Mutations in a minibinder against a DUF7344 domain-containing protein

The target was a DUF7344 domain-containing protein from Haloprofundus.

Target sequence: MAQKSNTEAVTTSRLLSSQRRVHALLALREAEAAMTLPVLVYETALREVDSPSDVTEDHLERVEITLRHVHLPKLAEFEVIRHDPDDERVSLTDDVETLESIIEAVF

Starting binder sequence: PSPLERFAIRVLGPVPALWIVRKVNETAAKLREKYGPEGAEQVIKDMFDLLAPEVQRRKEYKEREGLSN

Backbone model:
Amino acid sequence: MAQKSNTEAVTTSRLLSSQRRVHALLALREAEAAMTLPVLVYETALREVDSPSDVTEDHLERVEITLRHVHLPKLAEFEVIRHDPDDERVSLTDDVETLESIIEAVF
Amino acid sequence: PSPLERFAIRVLGPVPALWIVRKVNETAAKLREKYGPEGAEQVIKDMFDLLAPEVQRRKEYKEREGLSN
Repeated sequence: MAQKSNTEAVTTSRLLSSQRRVHALLALREAEAAMTLPVLVYETALREVDSPSDVTEDHLERVEITLRHVHLPKLAEFEVIRHDPDDERVSLTDDVETLESIIEAVF
Repeated sequence: PSPLERFAIRVLGPVPALWIVRKVNETAAKLREKYGPEGAEQVIKDMFDLLAPEVQRRKEYKEREGLSN
């Protein structure tokens, strides 16, 4: 069901405090479907560089580590995404109010 | 190189492509063990579906220059 207004505003502010987390959310929105984690990592890393040639293996590994251990757990905790670590899939939830609040805050 | 590797290298360049293909293969092996062949096939299909828009953009660029894929 919908989150409380104050809780939703705090959740949105905390989720938008990381540019990497915002990029991951935008990639999932554009896909309109579930993504496997490796694909999400690449899409997120690409948004952090000026040229695709600047994407290195070390960059991809760092993005994977932070997505897997920091950002995706946080997004799942607040029910913005569905991510089972054993499933290796990530998708936006059906919670329209929370998701729309985040999307509108980004634009 | 596998068909997926050649496709990814063509679209992304060798560094991101090889990293992604390695991770996709690792994920597919994990999902095959856990859910059977259908899990592994879905990961490969998802990777291909992600690359399709990039392939279309590169094809349109080459057509402007008189090249074809």

All structures and effects described here were computed, not measured, with each effect taken from a comparison of predicted interfaces.

The first mutant changed arginine 22 to tyrosine and lysine 30 to proline, both in the binder's second helix. Arg22 had formed salt bridges with target Glu57 and Glu61, while Lys30 had paired with target Glu88 and hydrogen-bonded to the backbone of target Pro85. The calculation strongly disfavored the mutant, which could not be placed reliably on the target. Two positive charges facing acidic residues were gone, and proline tends to break helices, so either mutation could have been responsible.

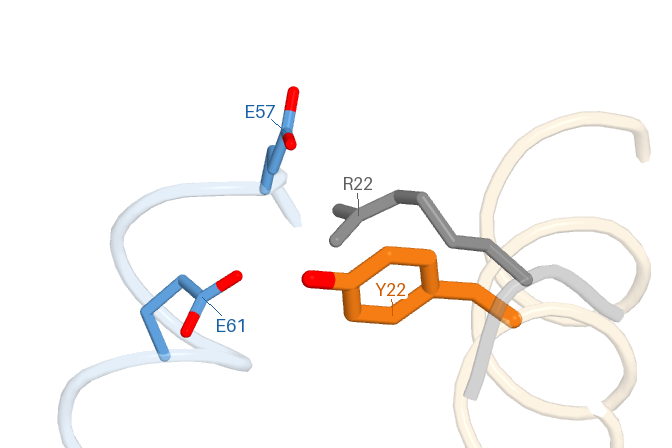
Arginine 22 to tyrosine, overlaid on the starting pose near target Glu57 and Glu61, with the old side chain gray, the new one orange and target residues blue. The close-ups each come from a single predicted structure, whose polar contacts are dashed; only those that persist from model to model count as bonds in the text.

Leucine 50 to proline altered a third-helix residue that had rested against target Val39 and Glu43. Predicted affinity was lower, and the binding mode became uncertain. Proline probably both removed nonpolar contact and distorted the helix.

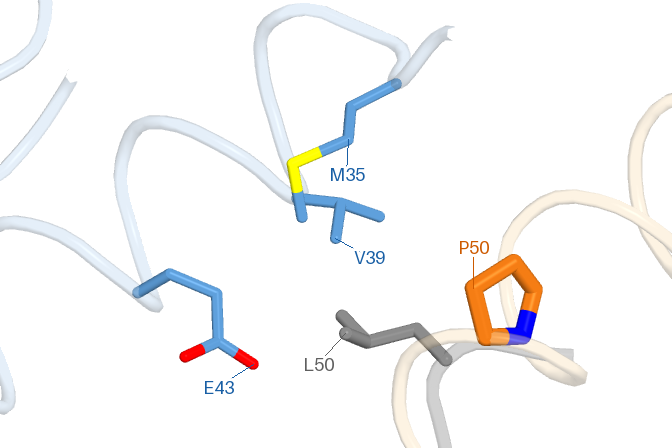
Leucine 50 to proline, with target Met35, Val39 and Glu43.

Aspartate 46 to glutamate lengthened a third-helix side chain that had touched target Thr36 and formed a salt bridge with target Arg89. The score was essentially unchanged, and the starting design remained the current lead. Glu46 hydrogen-bonded to the side chain and backbone of Thr36 instead, apparently an even trade for the salt bridge.

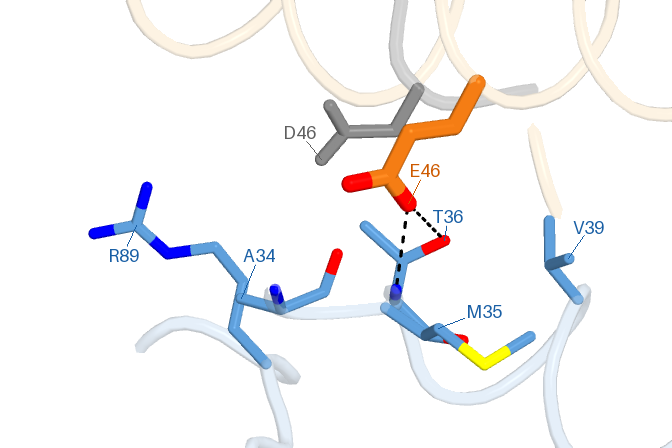
Aspartate 46 to glutamate, with target Thr36, Arg89 and nearby residues.

The next mutant combined lysine 30 to proline with leucine 50 to glutamate, replacing the binder's partners for target Pro85 and Glu88 and for target Val39 and Glu43. It was inferior by the score and had no dependable pose. A carboxylate would be poorly suited beside Val39 and the acidic Glu43, but its effect could not be separated from that of the proline.

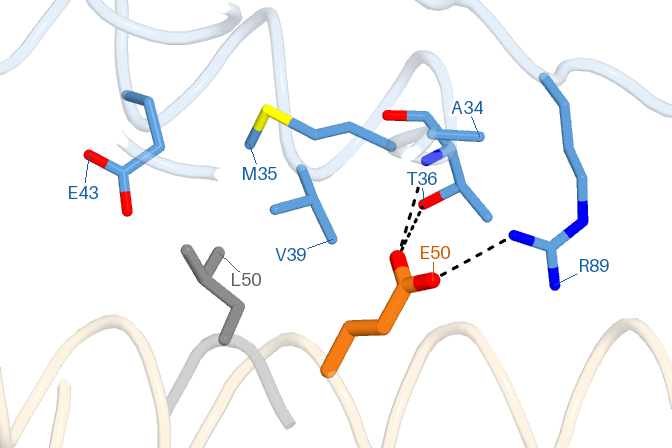
Leucine 50 to glutamate, with target Val39, Glu43 and surrounding residues.

Glutamine 42 to glutamate added a charge where the binder's third helix had lain against target Arg89. Predicted affinity fell sharply, and no convincing complex emerged. The contacts did not explain this, since an acid might have been expected to suit an arginine.

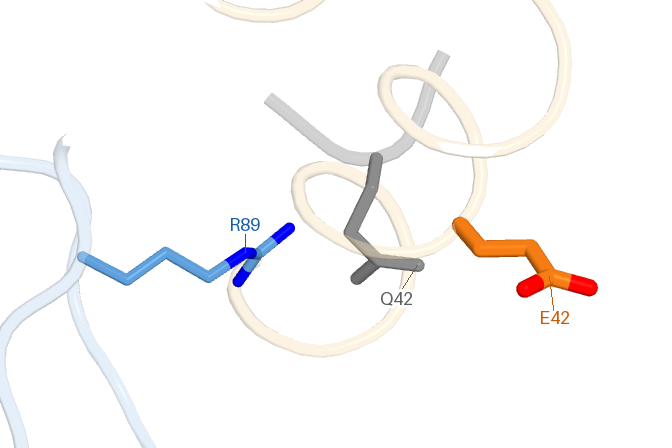
Glutamine 42 to glutamate, overlaid on the starting pose beside target Arg89.

Lysine 23 to arginine, in the second helix, was tested with valine 43 to lysine, in the third. Lys23 had contacted target Pro38 and formed salt bridges with target Glu61 and Glu64, whereas Val43 had only grazed target Thr36. The calculation strongly favored this mutant, and it became the current lead. Arg23 kept the Pro38 contact and the Glu64 salt bridge, and Lys43 lightly touched target Asp87.

The binder also shifted on the target. Its Ile20 reached target Val39, its Leu31 met target Asp86 and its Tyr35 hydrogen-bonded to that aspartate, while its Trp19 lost a hydrogen bond to target Glu61. The gain may have come from this new seating, but neither mutation could be credited alone.

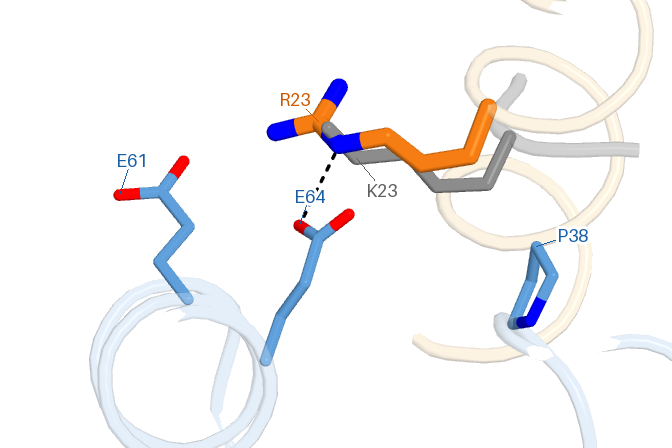
Lysine 23 to arginine, with target Pro38, Glu61 and Glu64.

On this background, arginine 22 to glutamate was paired with arginine 57 to lysine. Arg22 had retained its salt bridge with target Glu57, and binder Arg57, in the third helix, had contacted target Ala31. The mutant was far inferior by the score, with an unresolved binding mode. Repulsion between the new Glu22 and target Glu57 was a plausible cause, although the shorter Lys57 may have contributed.

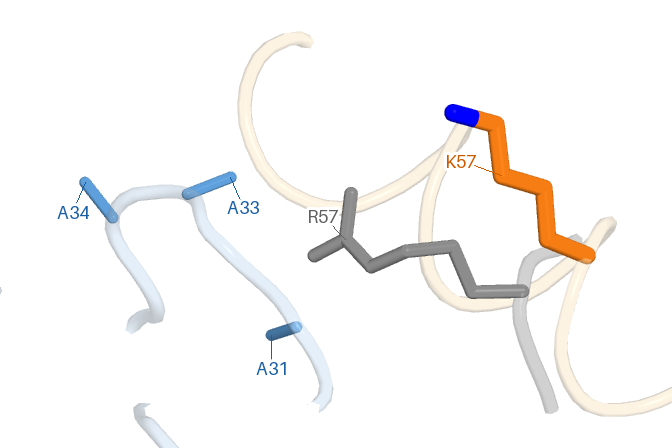
Arginine 57 to lysine, overlaid on the lead's pose near target Ala31, Ala33 and Ala34.

Arginine 22 to tyrosine was then made alone, replacing the salt-bridge partner of target Glu57. Predicted affinity was much lower, and the pose was unreliable. This mutation was therefore damaging by itself in the current lead, which suggested that the acidic surface called for a positive charge here.

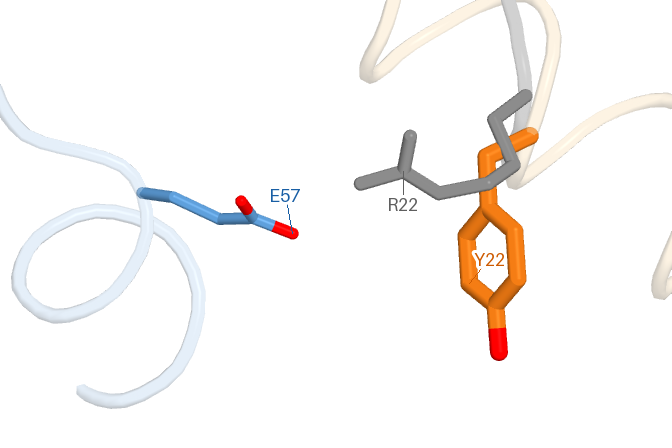
Arginine 22 to tyrosine, overlaid on the lead's pose beside target Glu57.

Tryptophan 19 to methionine replaced a second-helix residue that had spanned target Pro38, Val41, Glu57, Leu60 and Glu64. The calculation heavily disfavored it and yielded no trustworthy placement. Methionine is also hydrophobic, but its thin, flexible chain probably could not cover the patch filled by the broad indole ring.

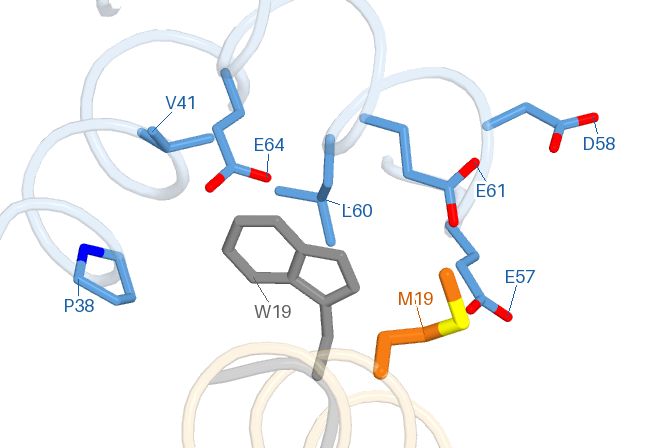
Tryptophan 19 to methionine, overlaid on the lead's pose among target Pro38, Val41, Leu60 and their neighbors.

Leucine 51 to tryptophan and arginine 57 to leucine were introduced together in the third helix, where the original residues had touched target Thr36 and Ala31, respectively. By the score, the result was greatly inferior. Trp51 only brushed target Val39, Leu57 made slight contact with target Glu30 and Ala31, and binder Glu54 lost a hydrogen bond to Thr36. This stretch of helix seemed to fit less closely, through either mutation or both.

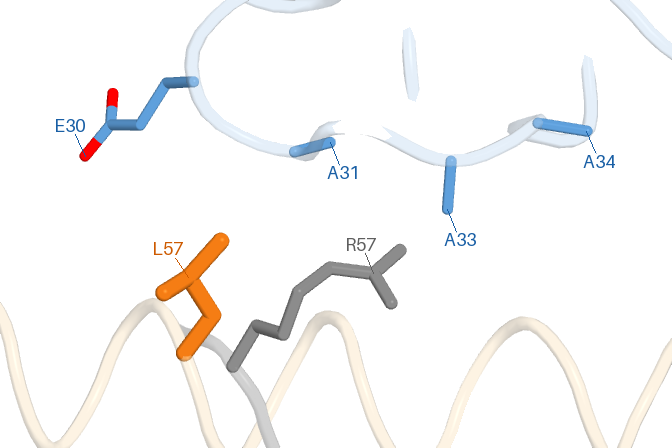
Arginine 57 to leucine, with target Glu30, Ala31, Ala33 and Ala34.

Tyrosine 61 to tryptophan enlarged a ring, late in the third helix, that had leaned on target Glu30. Predicted affinity stayed about level, and the mutation was not retained. Trp61 made only glancing contact with Glu30, and binder Leu51 parted from target Thr36, suggesting that neither contact mattered much.

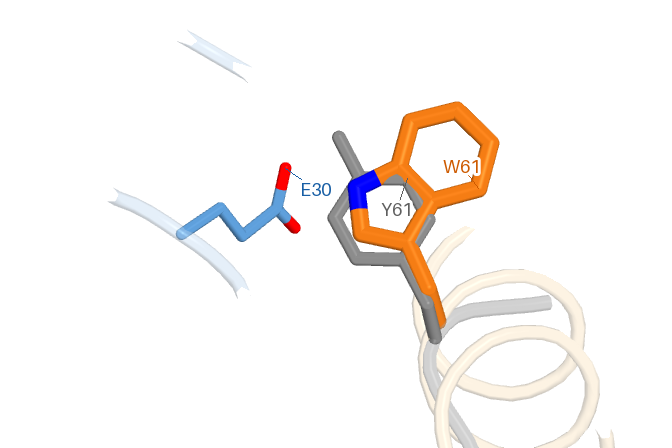
Tyrosine 61 to tryptophan, with target Glu30.

Another third-helix mutant changed methionine 47 to leucine and glutamate 54 to leucine. Met47 had skimmed target Thr36 and Asp87. Glu54 had lain against target Met35, Thr36 and Val39, hydrogen-bonding to the side chain and backbone of Thr36. The pair was strongly disfavored by the calculation, and the pose became doubtful. Leucine at 54 could offer no side-chain hydrogen bond, but the branched Leu47 might equally have disturbed the fit.

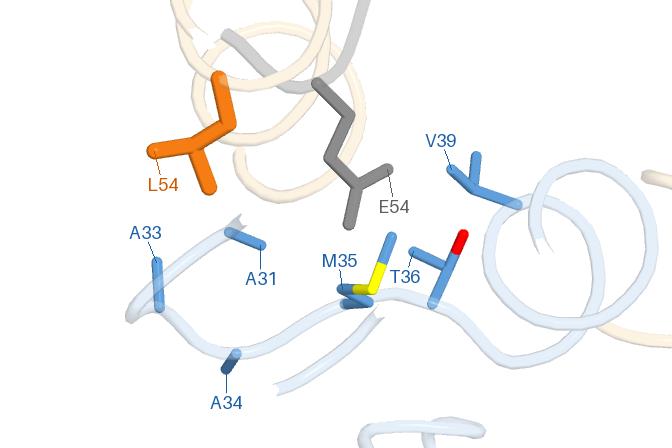
Glutamate 54 to leucine, overlaid on the lead's pose near target Met35, Thr36, Val39 and adjacent alanines.

Leucine 51 to asparagine put a small polar group in place of a side chain that had contacted target Thr36. Predicted affinity dropped steeply, with no well-defined complex. Because the tryptophan 61 mutant had lost the same contact at little cost, the leucine may have mattered more for supporting the binder's own fold.

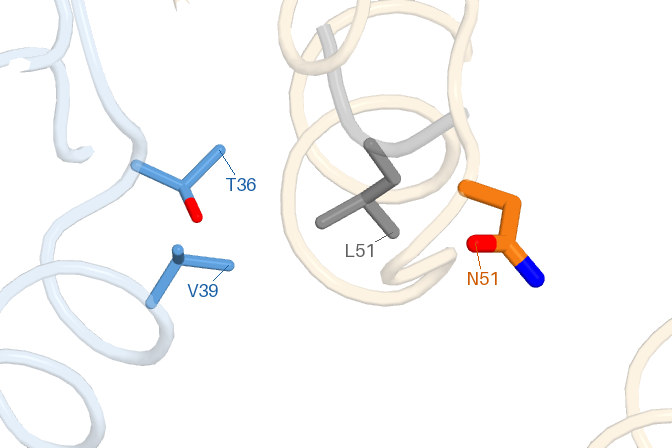
Leucine 51 to asparagine, overlaid on the lead's pose near target Thr36 and Val39.

Leucine 12 to proline changed a first-helix residue that had sat against target Tyr42. This mutant proved far inferior by the score. Pro12 touched target Pro52 instead, and binder Phe7, Val11 and Val15 picked up target Val39, Tyr42 and Glu57, respectively. Meanwhile binder Ile20 lost target Pro38 and Val39, and binder Leu31 lost target Asp86. Proline apparently rearranged the first helix at the expense of contacts along the second.

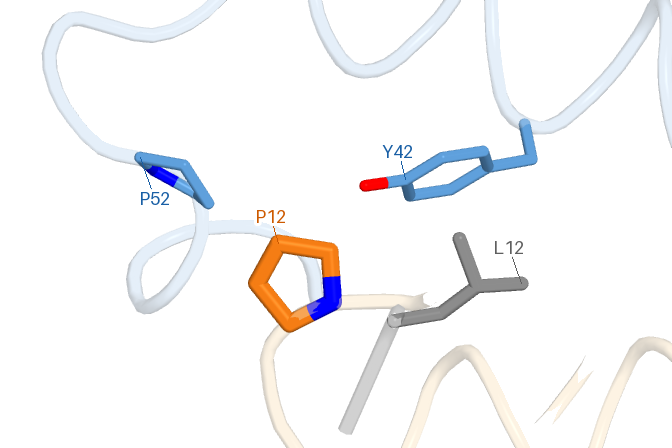
Leucine 12 to proline, with target Tyr42 and Pro52.

Leucine 12 to glutamine placed an amide at the same contact with target Tyr42. The calculation disfavored it by a wide margin and left the binding mode unclear. Glutamine is compatible with helices, so the loss of hydrophobic character was the likelier cause.

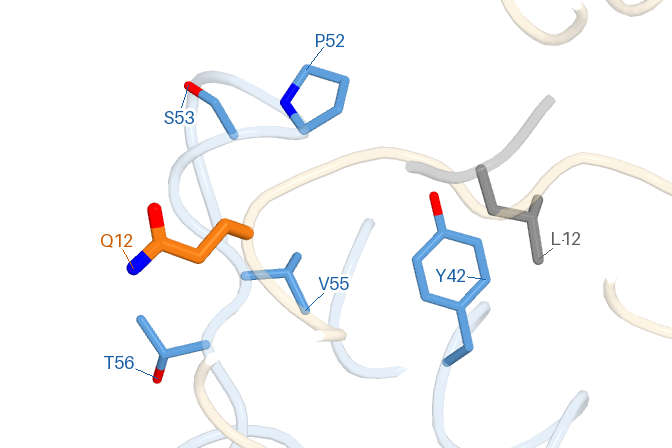
Leucine 12 to glutamine, overlaid on the lead's pose near target Tyr42, Pro52, Ser53, Val55 and Thr56.

Leucine 12 to isoleucine changed the branching of the side chain facing target Tyr42. The score hardly moved, and the current lead was kept. Ile12 preserved the contact, consistent with a preference for an aliphatic residue of this size. Binder Glu54 lost both hydrogen bonds to target Thr36, which implied that they were dispensable.

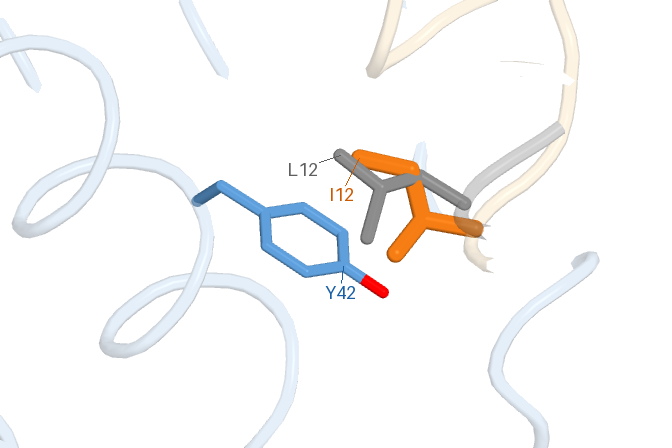
Leucine 12 to isoleucine, with target Tyr42.

Arginine 57 to alanine shortened the binder side chain that had reached target Ala31. Predicted affinity was far lower. Ala57 made no lasting contact, and binder Leu51 left target Thr36, although binder Arg58 also moved away from the like-charged target Arg47. Together with the lysine and leucine double mutants, this suggested that arginine's reach or its guanidinium group helped to position the third helix.

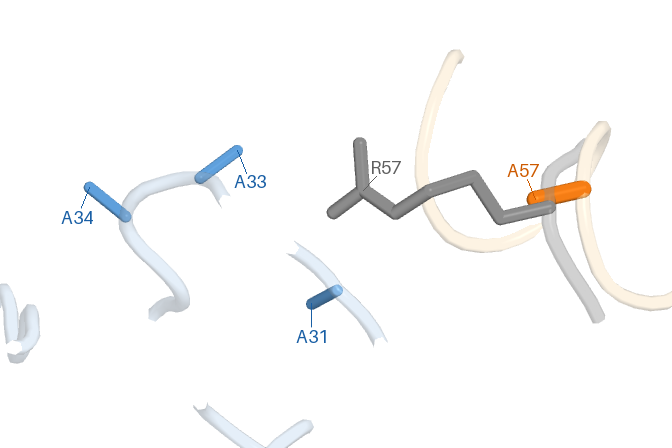
Arginine 57 to alanine, with target Ala31, Ala33 and Ala34.

Glutamate 54 to tyrosine replaced the residue that had contacted target Met35, Thr36 and Val39 and hydrogen-bonded to Thr36. The mutant was superior by the score and became the current lead. Tyr54 lay against target Val39 and Glu43 and formed a hydrogen bond with Glu43. Binder Leu31 and Met47 gained contact with target Asp87, while binder Thr27 left target Glu88 and binder Leu50 and Leu51 left Thr36. Tyrosine probably suited this mixed surface by offering a ring to the valine and a hydroxyl to the glutamate, while removing a negative charge near an acidic target.

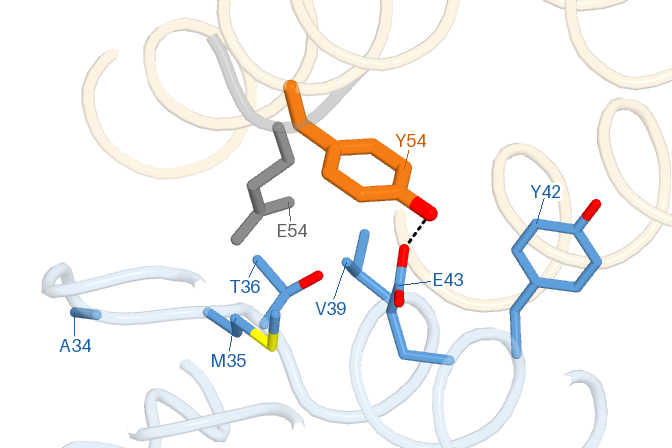
Glutamate 54 to tyrosine, with target Thr36, Val39, Glu43 and nearby residues.

Tyrosine 61 to lysine altered a residue that had no persistent target contact in the current lead. The calculation strongly disfavored the mutant, and its placement was uncertain. Interface contacts did not account for this. Since tryptophan had been tolerated in the previous lead, an aromatic ring here may have helped to stabilize the binder itself.

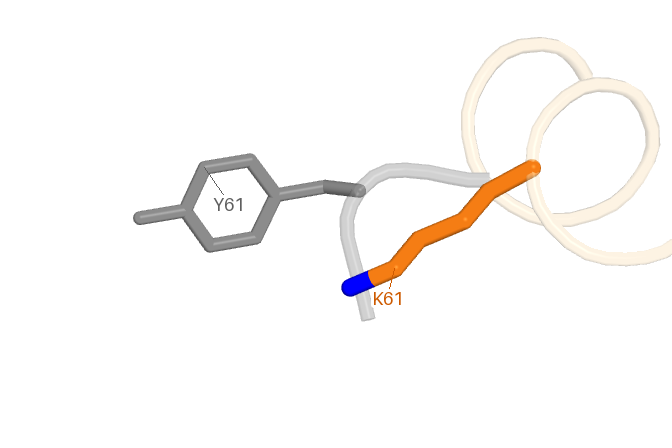
Tyrosine 61 to lysine, overlaid on the lead's pose, with no target residue near enough to be drawn.

The best design overall carried lysine 23 to arginine, valine 43 to lysine and glutamate 54 to tyrosine. Its predicted affinity was much higher than that of the starting binder, and its interface was modelled with confidence.

Final binder sequence: PSPLERFAIRVLGPVPALWIVRRVNETAAKLREKYGPEGAEQKIKDMFDLLAPYVQRRKEYKEREGLSN

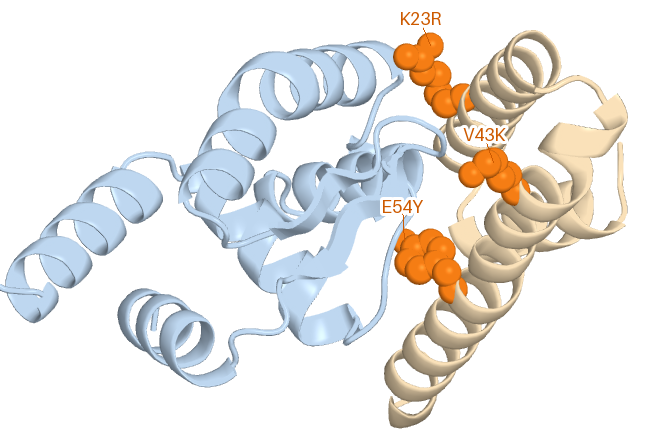
The final complex, with the target pale blue, the binder pale orange and the side chains that differ from the start as orange spheres.

Overall, the predictions favored a binder whose second helix covered the target's nonpolar patch and matched the acids around it. That meant a large aromatic at position 19, over target Pro38, Val41 and Leu60, with binder Pro16 and Ile20 against target Tyr42. It also meant arginines at 22 and 23, facing target Glu57 and Glu64, although Arg23 was tested only with Lys43. Binder Thr27, Leu31, Lys34, Tyr35 and Met47 met the target's Asp86–Asp87 loop, and in the third helix tyrosine was preferred at 54 for both covering target Val39 and hydrogen-bonding to target Glu43.

The predictions also favored keeping leucine or isoleucine at binder position 12, glutamine at 42, leucine at 50 and 51, arginine at 57 and an aromatic at 61, even though several of these made no steady contact in the final complex. They argued against prolines at helical positions 12 and 50, polar replacements for Leu12 and Leu51, a smaller residue at 19 and loss of the positive charge at 22.